Mutating an antibody against Staphylococcus aureus glycine cleavage system H protein

The target is the glycine cleavage system H protein of Staphylococcus aureus: MAVPNELKYSKEHEWVKVEGNVAIIGITEYAQSELGDIVFVELPETDDEINEGDTFGSVESVKTVSELYAPISGKVVEVNEELEDSPEFVNESPYEKAWMVKVEISDESQIEALLTAEKYSEMIGE

The starting antibody Fv, with heavy and light chains each numbered sequentially: VH: EVQLVQSGAEVKKPGASVKVSCKASGYTFVDYFIHWVRQAPGQGLEWIGGILSRVDLIKYRQKFQGRVTMTADTSTSTVYMELSSLRSEDTAVYYCARVITVKMPGASLKLIAVWGQGTLVTVSS VL: DVQVTQSPSSLSASVGDRVTITCRSSQSLRHYNGYNFLSWYLHKPGKAPQLLIYEASHRLSGVPDRFSGSGSGTDFTLTISSLQPEDFATYYCMQNLHEPYTFGQGTKVEIK

Predicted structure:
Amino acid sequence: MAVPNELKYSKEHEWVKVEGNVAIIGITEYAQSELGDIVFVELPETDDEINEGDTFGSVESVKTVSELYAPISGKVVEVNEELEDSPEFVNESPYEKAWMVKVEISDESQIEALLTAEKYSEMIGE
Amino acid sequence: EVQLVQSGAEVKKPGASVKVSCKASGYTFVDYFIHWVRQAPGQGLEWIGGILSRVDLIKYRQKFQGRVTMTADTSTSTVYMELSSLRSEDTAVYYCARVITVKMPGASLKLIAVWGQGTLVTVSS
Amino acid sequence: DVQVTQSPSSLSASVGDRVTITCRSSQSLRHYNGYNFLSWYLHKPGKAPQLLIYEASHRLSGVPDRFSGSGSGTDFTLTISSLQPEDFATYYCMQNLHEPYTFGQGTKVEIK
Repeated sequence: MAVPNELKYSKEHEWVKVEGNVAIIGITEYAQSELGDIVFVELPETDDEINEGDTFGSVESVKTVSELYAPISGKVVEVNEELEDSPEFVNESPYEKAWMVKVEISDESQIEALLTAEKYSEMIGE
Repeated sequence: EVQLVQSGAEVKKPGASVKVSCKASGYTFVDYFIHWVRQAPGQGLEWIGGILSRVDLIKYRQKFQGRVTMTADTSTSTVYMELSSLRSEDTAVYYCARVITVKMPGASLKLIAVWGQGTLVTVSS
Repeated sequence: DVQVTQSPSSLSASVGDRVTITCRSSQSLRHYNGYNFLSWYLHKPGKAPQLLIYEASHRLSGVPDRFSGSGSGTDFTLTISSLQPEDFATYYCMQNLHEPYTFGQGTKVEIK
């Protein structure tokens, strides 16, 4: 399973990419492989506030609807609306096409608390 | 009330095709994956595959790939399973079934729970 | 394919008996969310299968409390604490974590 070294990770299998004061958030290749085919993605709207540890959306597969947990707090500045029509991008391209939300970082210390790629790989048994 | 009503029994010769219908009512048809499961005489239950109309997702168990076609007609809330190149081993009761959703902490699980009455397909020479 | 194997293949018991059926999976059925994707079904001749137990141990609403499930990972058990005349049937475990979804071969329970 790919675990890109430049990303940070939550224990709930979200990845975070920091670009300036913005965090880009999605779910890992491991998570999508365990969920199976994704058929619907529910995301917040631009200008919504999300808070670390709270749910910010959901992903639906044939076998489950799984909650998405905010890895950090902030204001949603962009939502990937392509996932409404093409939820399969979560399976096909979890780290590129299937970014879910972009969030203006409100507390940079929350980024420091996230797992490194090495720690996340260790947690999922890689 | 959620109901799945299947077409009637069929008798076919080897090499023919059969198309079984499954009409759904009592729910938003496109939102639920419809599974197909069969049981041959004296045998256990066998998953064949299924279809989710909302996103045109179709899944076939590998052993049926190339012989099975699943389609849906959203205007009539009906799914169809067509099995071609029939053999005597395809004699079975064919069920359509849909999931229910149960909430659990952190996730909802989708459980195959609502079944059609079954359609006997007999393949005899 | 993930195989799920039931034991025994058949059994005979009297009304009031405790019945235990086991199901063993060739791969773990525990998802990273902590839930086991193992269900138990009851199937009577001429009727559709009926879901009894999901997530290894949760009874579906309306299922009598004499039915209970246990287990995790690869080993699971269905127990009927006091067998009733209406409980004679074939019981199947089924896994839906890995495609294709697979059923056990069935356990026929006969009441004497």

All structures and binding effects here are computed, and would need experiments to confirm them.

Step 1. What happens on changing heavy Ser108 to Met and heavy Lys110 to Trp, both in CDR-H3?

Prediction: The pair is expected to hurt badly. Heavy Met108 keeps the backbone hydrogen bond to target Val65. Heavy Trp110 still rests against target residues Glu60 to Lys63, but gives up the lysine's salt bridge to Glu60 and its hydrogen bond to the Ser61 backbone. Either mutation could be responsible.

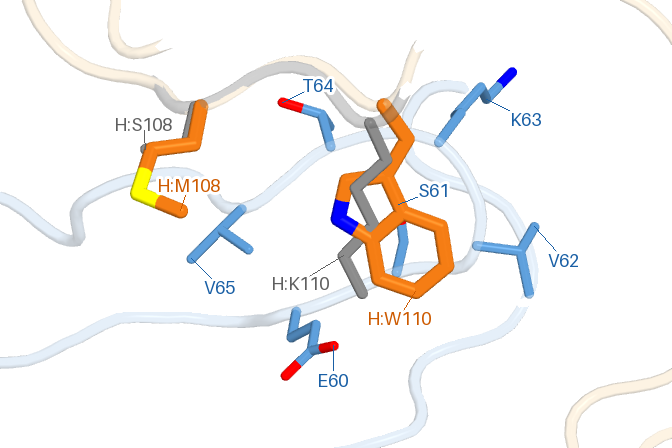
Heavy Lys110 to Trp and Ser108 to Met beside target Glu60 through Val65, with old side chains gray, new ones orange and target residues blue. Throughout, dashed lines are the polar contacts of just the one model drawn; the text goes by what most predictions agree on, which may be fewer bonds.

Step 2. How about heavy Gly106 to Lys, heavy Ser108 to Thr and light Tyr32 to Leu?

Prediction: The effect is about neutral, and the starting design remains the current lead. Both CDR-H3 positions keep their backbone hydrogen bonds, and heavy Lys106 adds a salt bridge to target Glu12. In CDR-L1, Leu32 touches target His13, Tyr30, Ala31 and Glu34, as tyrosine does. Losses elsewhere, including light His31's hydrogen bond to target Glu34, may offset any gain.

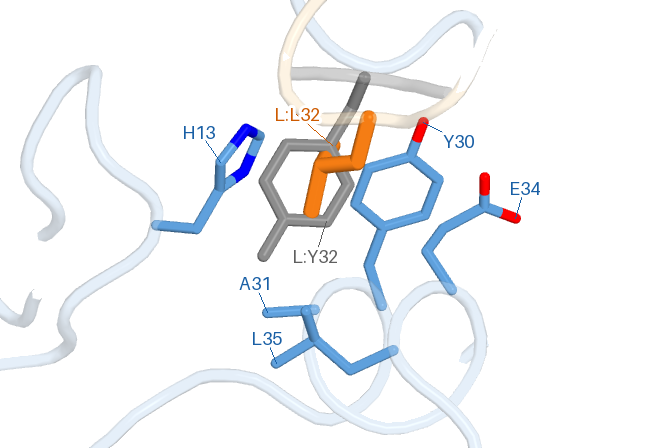
Light Tyr32 to Leu, with target His13, Tyr30, Ala31, Glu34 and Leu35.

Step 3. What does light Tyr32 to Asp do?

Prediction: The effect is strongly negative. The tyrosine ring lies against a largely helical patch that includes target Glu34, whereas the aspartate variant cannot be placed reliably on the target. A short, negative side chain probably covers too little of that surface and repels the glutamate.

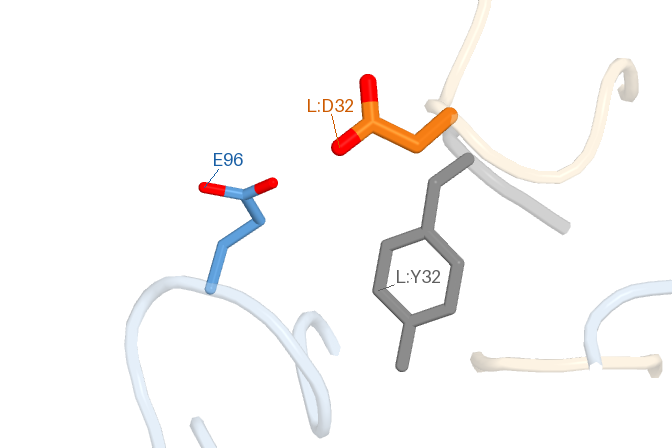
Light Tyr32 to Asp, with the old binder overlaid on the new pose and target Glu96 drawn.

Step 4. What about light Phe37 to Leu, also in CDR-L1?

Prediction: This is expected to hurt slightly. Phenylalanine leans on target Lys63 and Thr64, while leucine finds no consistent partner and the antibody sits differently. The broad ring may reach this target loop more easily.

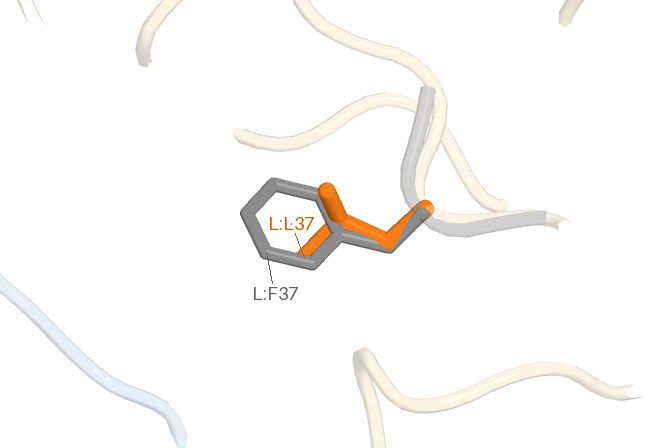
Light Phe37 to Leu, with the old binder overlaid on the new pose and no target residue near enough to draw.

Step 5. What follows from heavy Lys110 to Ile?

Prediction: Binding is expected to be hurt severely. Lysine stretches along target Val62, Lys63 and Thr64 and pairs its charge with Glu60. With isoleucine, no trustworthy arrangement of the complex emerges. A shorter side chain that branches next to the backbone may fit this loop poorly.

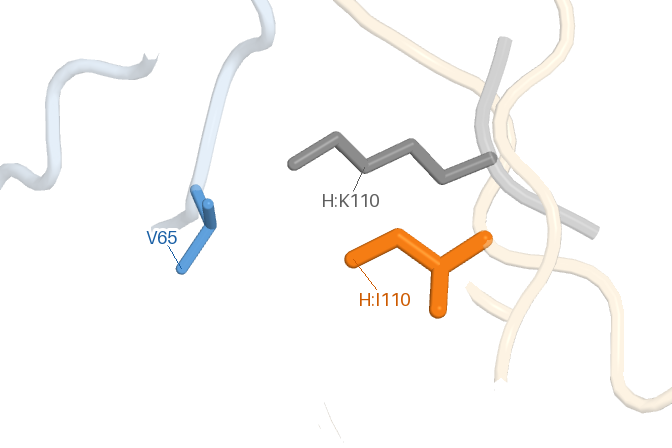
Heavy Lys110 to Ile, with the old binder overlaid on the new pose and target Val65 drawn.

Step 6. How does light Tyr32 to Ile fare?

Prediction: It is expected to help, and this variant becomes the current lead. Isoleucine meets the same target residues as tyrosine: His13, Tyr30, Ala31 and Glu34. Its compact hydrophobic shape may suit the patch, but the contacts do not explain the gain, and some are even lost, including light His31's hydrogen bond to target Glu34.

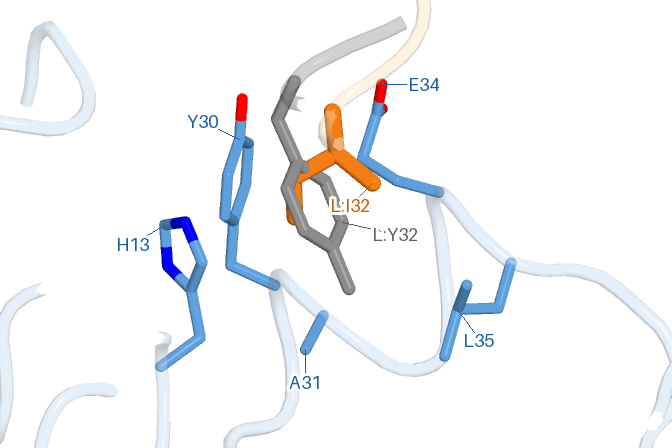
Light Tyr32 to Ile, beside target His13, Tyr30, Ala31, Glu34 and Leu35.

Step 7. What comes of combining heavy Gly106 to Lys, heavy Ser108 to Thr and light His31 to Phe?

Prediction: The effect is positive, and all three join the current lead. In CDR-L1, His31 only grazes the target, whereas Phe31 settles against target Glu34, Leu35 and Lys63. The heavy mutations preserve backbone hydrogen bonds to target Glu67 and Val65, and heavy Leu57 and Lys110 regain contact with target Asp37 and Thr64, respectively. A more hydrophobic ring beside a leucine is a plausible benefit, though no mutation is isolated here.

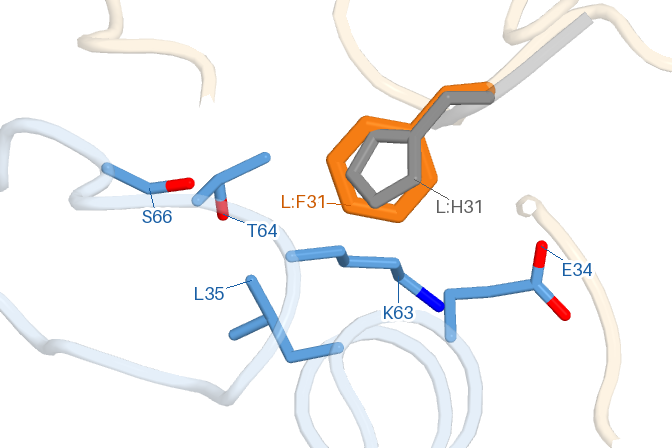
Light His31 to Phe, with target Glu34, Leu35, Lys63, Thr64 and Ser66.

Step 8. What about heavy Phe33 to Met, heavy Ala107 to Leu and light Phe31 to Tyr?

Prediction: Together they are expected to hurt. Light Tyr31 adds hydrogen bonds to target Thr64 and the Leu35 backbone, heavy Met33 in CDR-H1 still touches target Val62, and heavy 107 stays marginal. However, heavy Leu52 and Val55 lose target Val39, as heavy Leu57 moves onto it from Asp37. That reshuffling of CDR-H2 may outweigh the new hydrogen bonds.

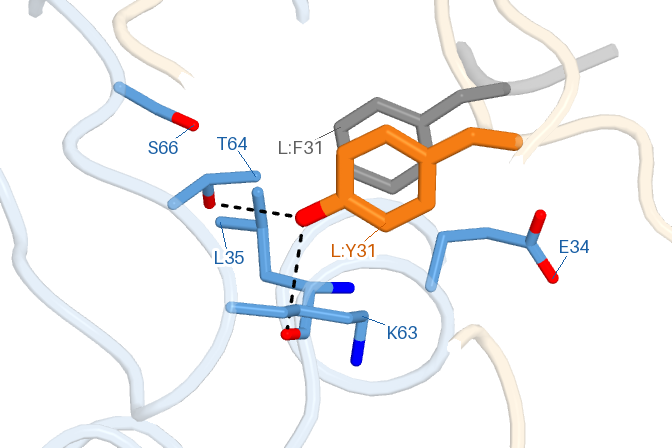
Light Phe31 to Tyr, near target Glu34, Leu35, Lys63, Thr64 and Ser66.

Step 9. What happens with heavy Lys59 to His, heavy Lys106 to Asn and light Leu97 to Gln?

Prediction: Little change is expected, so the current lead stands. In CDR-H2, His59 replaces a salt bridge to target Asp37 with a hydrogen bond. Heavy Asn106 trades the backbone bond to target Glu67 for a hydrogen bond to Tyr69, and Gln97 in CDR-L3 adds hydrogen bonds to target Glu34 and Lys63. These polar exchanges may roughly cancel.

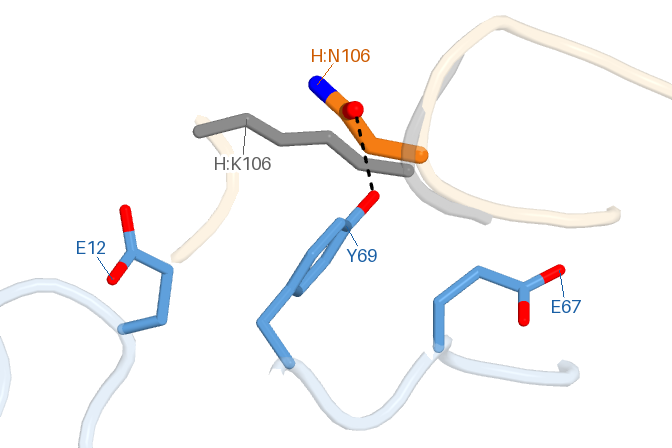
Heavy Lys106 to Asn, with target Glu12, Glu67 and Tyr69.

Step 10. What does light Ile32 to Ala do?

Prediction: The effect is negative. Alanine still touches target His13 and gains a hydrogen bond from its backbone to Glu34, but isoleucine's packing against Tyr30, Ala31 and Glu34 is gone. A methyl group seems too small to cover this helix.

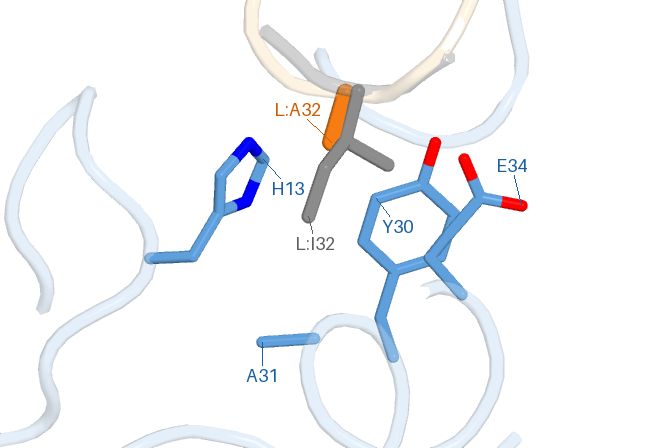
Light Ile32 to Ala, beside target His13, Tyr30, Ala31 and Glu34.

Step 11. How about light Asn96 to Glu, in CDR-L3?

Prediction: It is expected neither to help nor to hurt, and is left behind. Both side chains merely brush target Lys63. Although glutamate offers the opposite charge, no salt bridge forms, so proximity alone appears insufficient.

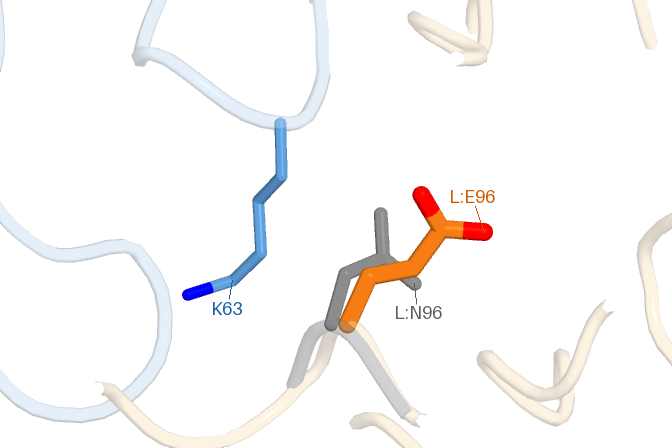
Light Asn96 to Glu, with target Lys63.

Step 12. What follows from heavy Leu52 to Phe, in CDR-H2?

Prediction: The effect is essentially neutral, and leucine stays. Either hydrophobic side chain rests on target Val39, and the larger ring picks up no further partner.

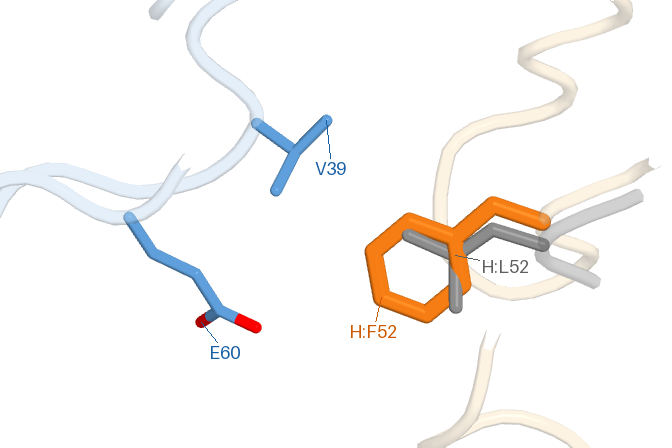
Heavy Leu52 to Phe, near target Val39 and Glu60.

Step 13. How do heavy Arg54 to Lys and heavy Lys110 to Phe fare together?

Prediction: They are expected to make little difference, and neither is kept. Heavy 54, in CDR-H2, loses its faint contact with target Glu60. Heavy Phe110 gives up the Glu60 salt bridge but keeps the backbone bond to target Lys63 and extends its packing to Val62 and Val65. The charge therefore looks replaceable when packing compensates. The isoleucine and tryptophan variants suggest that hydrophobicity alone is not enough, and that shape matters.

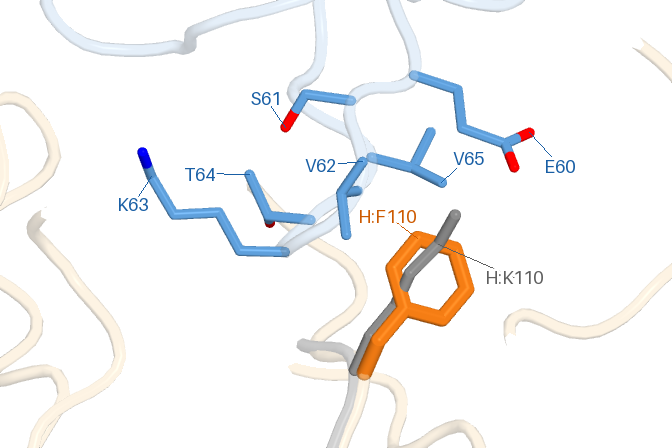
Heavy Lys110 to Phe, alongside target Glu60 through Val65.

Step 14. What comes of heavy Lys59 to Phe with light Ile32 to His?

Prediction: This combination is expected to hurt. Heavy Phe59 still touches target Val62 but cannot form the salt bridge to Asp37. Light His32 keeps isoleucine's partners and adds hydrogen bonds to target Glu34. The cost could lie in the lost charge pair, the more polar side chain against the helix, or both.

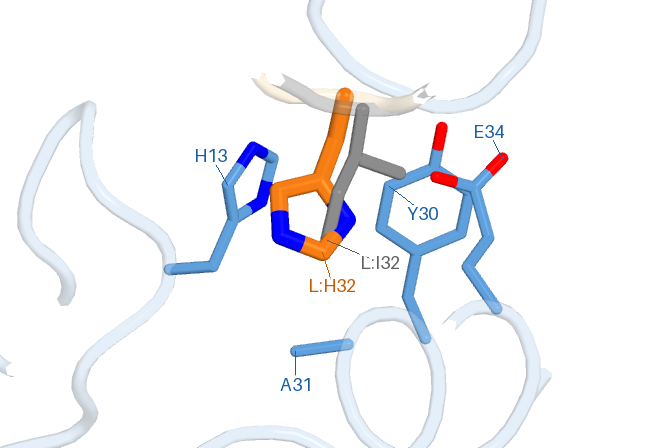
Light Ile32 to His, with target His13, Tyr30, Ala31 and Glu34.

Step 15. What about heavy Lys103 to Tyr with light Ile32 to Trp?

Prediction: The effect is slightly positive, and both enter the current lead. In CDR-H3, Tyr103 loses the lysine's salt bridge to target Glu67 and makes no lasting contact. Light Trp32 keeps target His13, Ala31 and Glu34 while exchanging Tyr30 for Leu35, and the heavy Thr108 backbone gains a hydrogen bond to target Thr64. The broad indole may suit the helix, but the two mutations cannot be separated.

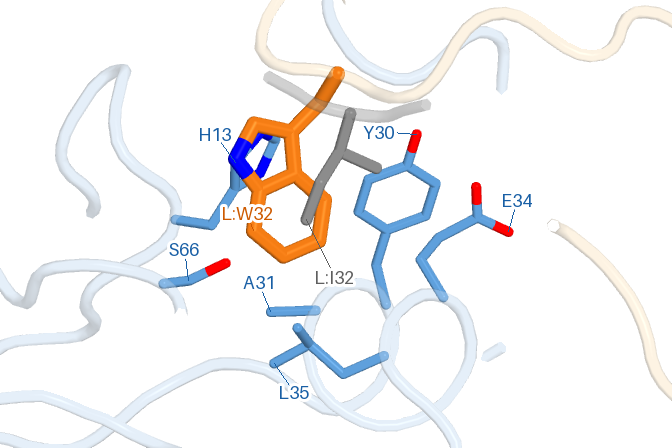
Light Ile32 to Trp, with target His13, Tyr30, Ala31, Glu34, Leu35 and Ser66.

The best design overall comes from step 15 and is predicted to bind far better than the start. It carries heavy Lys103 to Tyr, Gly106 to Lys and Ser108 to Thr, plus light His31 to Phe and Tyr32 to Trp.

Its sequence is: VH: EVQLVQSGAEVKKPGASVKVSCKASGYTFVDYFIHWVRQAPGQGLEWIGGILSRVDLIKYRQKFQGRVTMTADTSTSTVYMELSSLRSEDTAVYYCARVITVYMPKATLKLIAVWGQGTLVTVSS VL: DVQVTQSPSSLSASVGDRVTITCRSSQSLRFWNGYNFLSWYLHKPGKAPQLLIYEASHRLSGVPDRFSGSGSGTDFTLTISSLQPEDFATYYCMQNLHEPYTFGQGTKVEIK

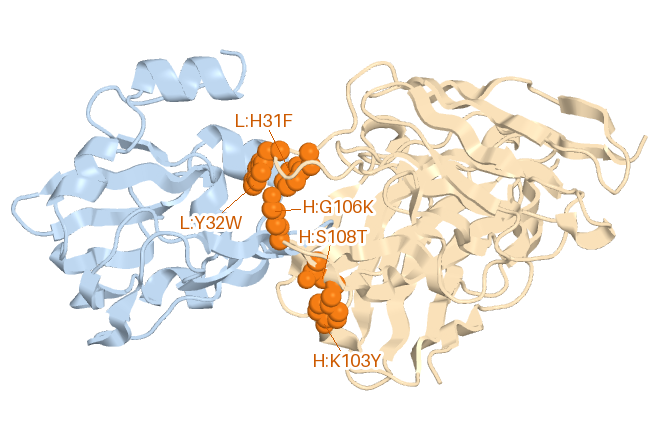
The whole final complex, with the target pale blue, the binder pale orange and side chains that differ from the start as orange spheres.

What does this target want from a binder? The predictions favor hydrophobic cover from CDR-L1 over target His13, Ala31, Glu34 and Leu35. The leading designs have Ile or Trp at light 32 and Phe at light 31, while light Phe37 supplies a ring against target Lys63 and Thr64.

They also favor a CDR-H3 that pairs its backbone with target Lys63 and Val65, with Ser or Thr at heavy 108 and Lys at heavy 110 reaching target Glu60, although Phe appears tolerated there. Around this, the leading designs keep heavy Phe33 on target Val62, hydrophobic heavy 52 and 55 on target Val39, and heavy Lys59 paired with target Asp37.

The clearest things to avoid are Asp or Ala at light 32 and Ile at heavy 110. Trp at heavy 110 and Phe at heavy 59 are suspect, though seen only in combinations. Extra hydrogen bonds or nearby opposite charges do not reliably improve predicted binding, especially when existing packing is lost along the way.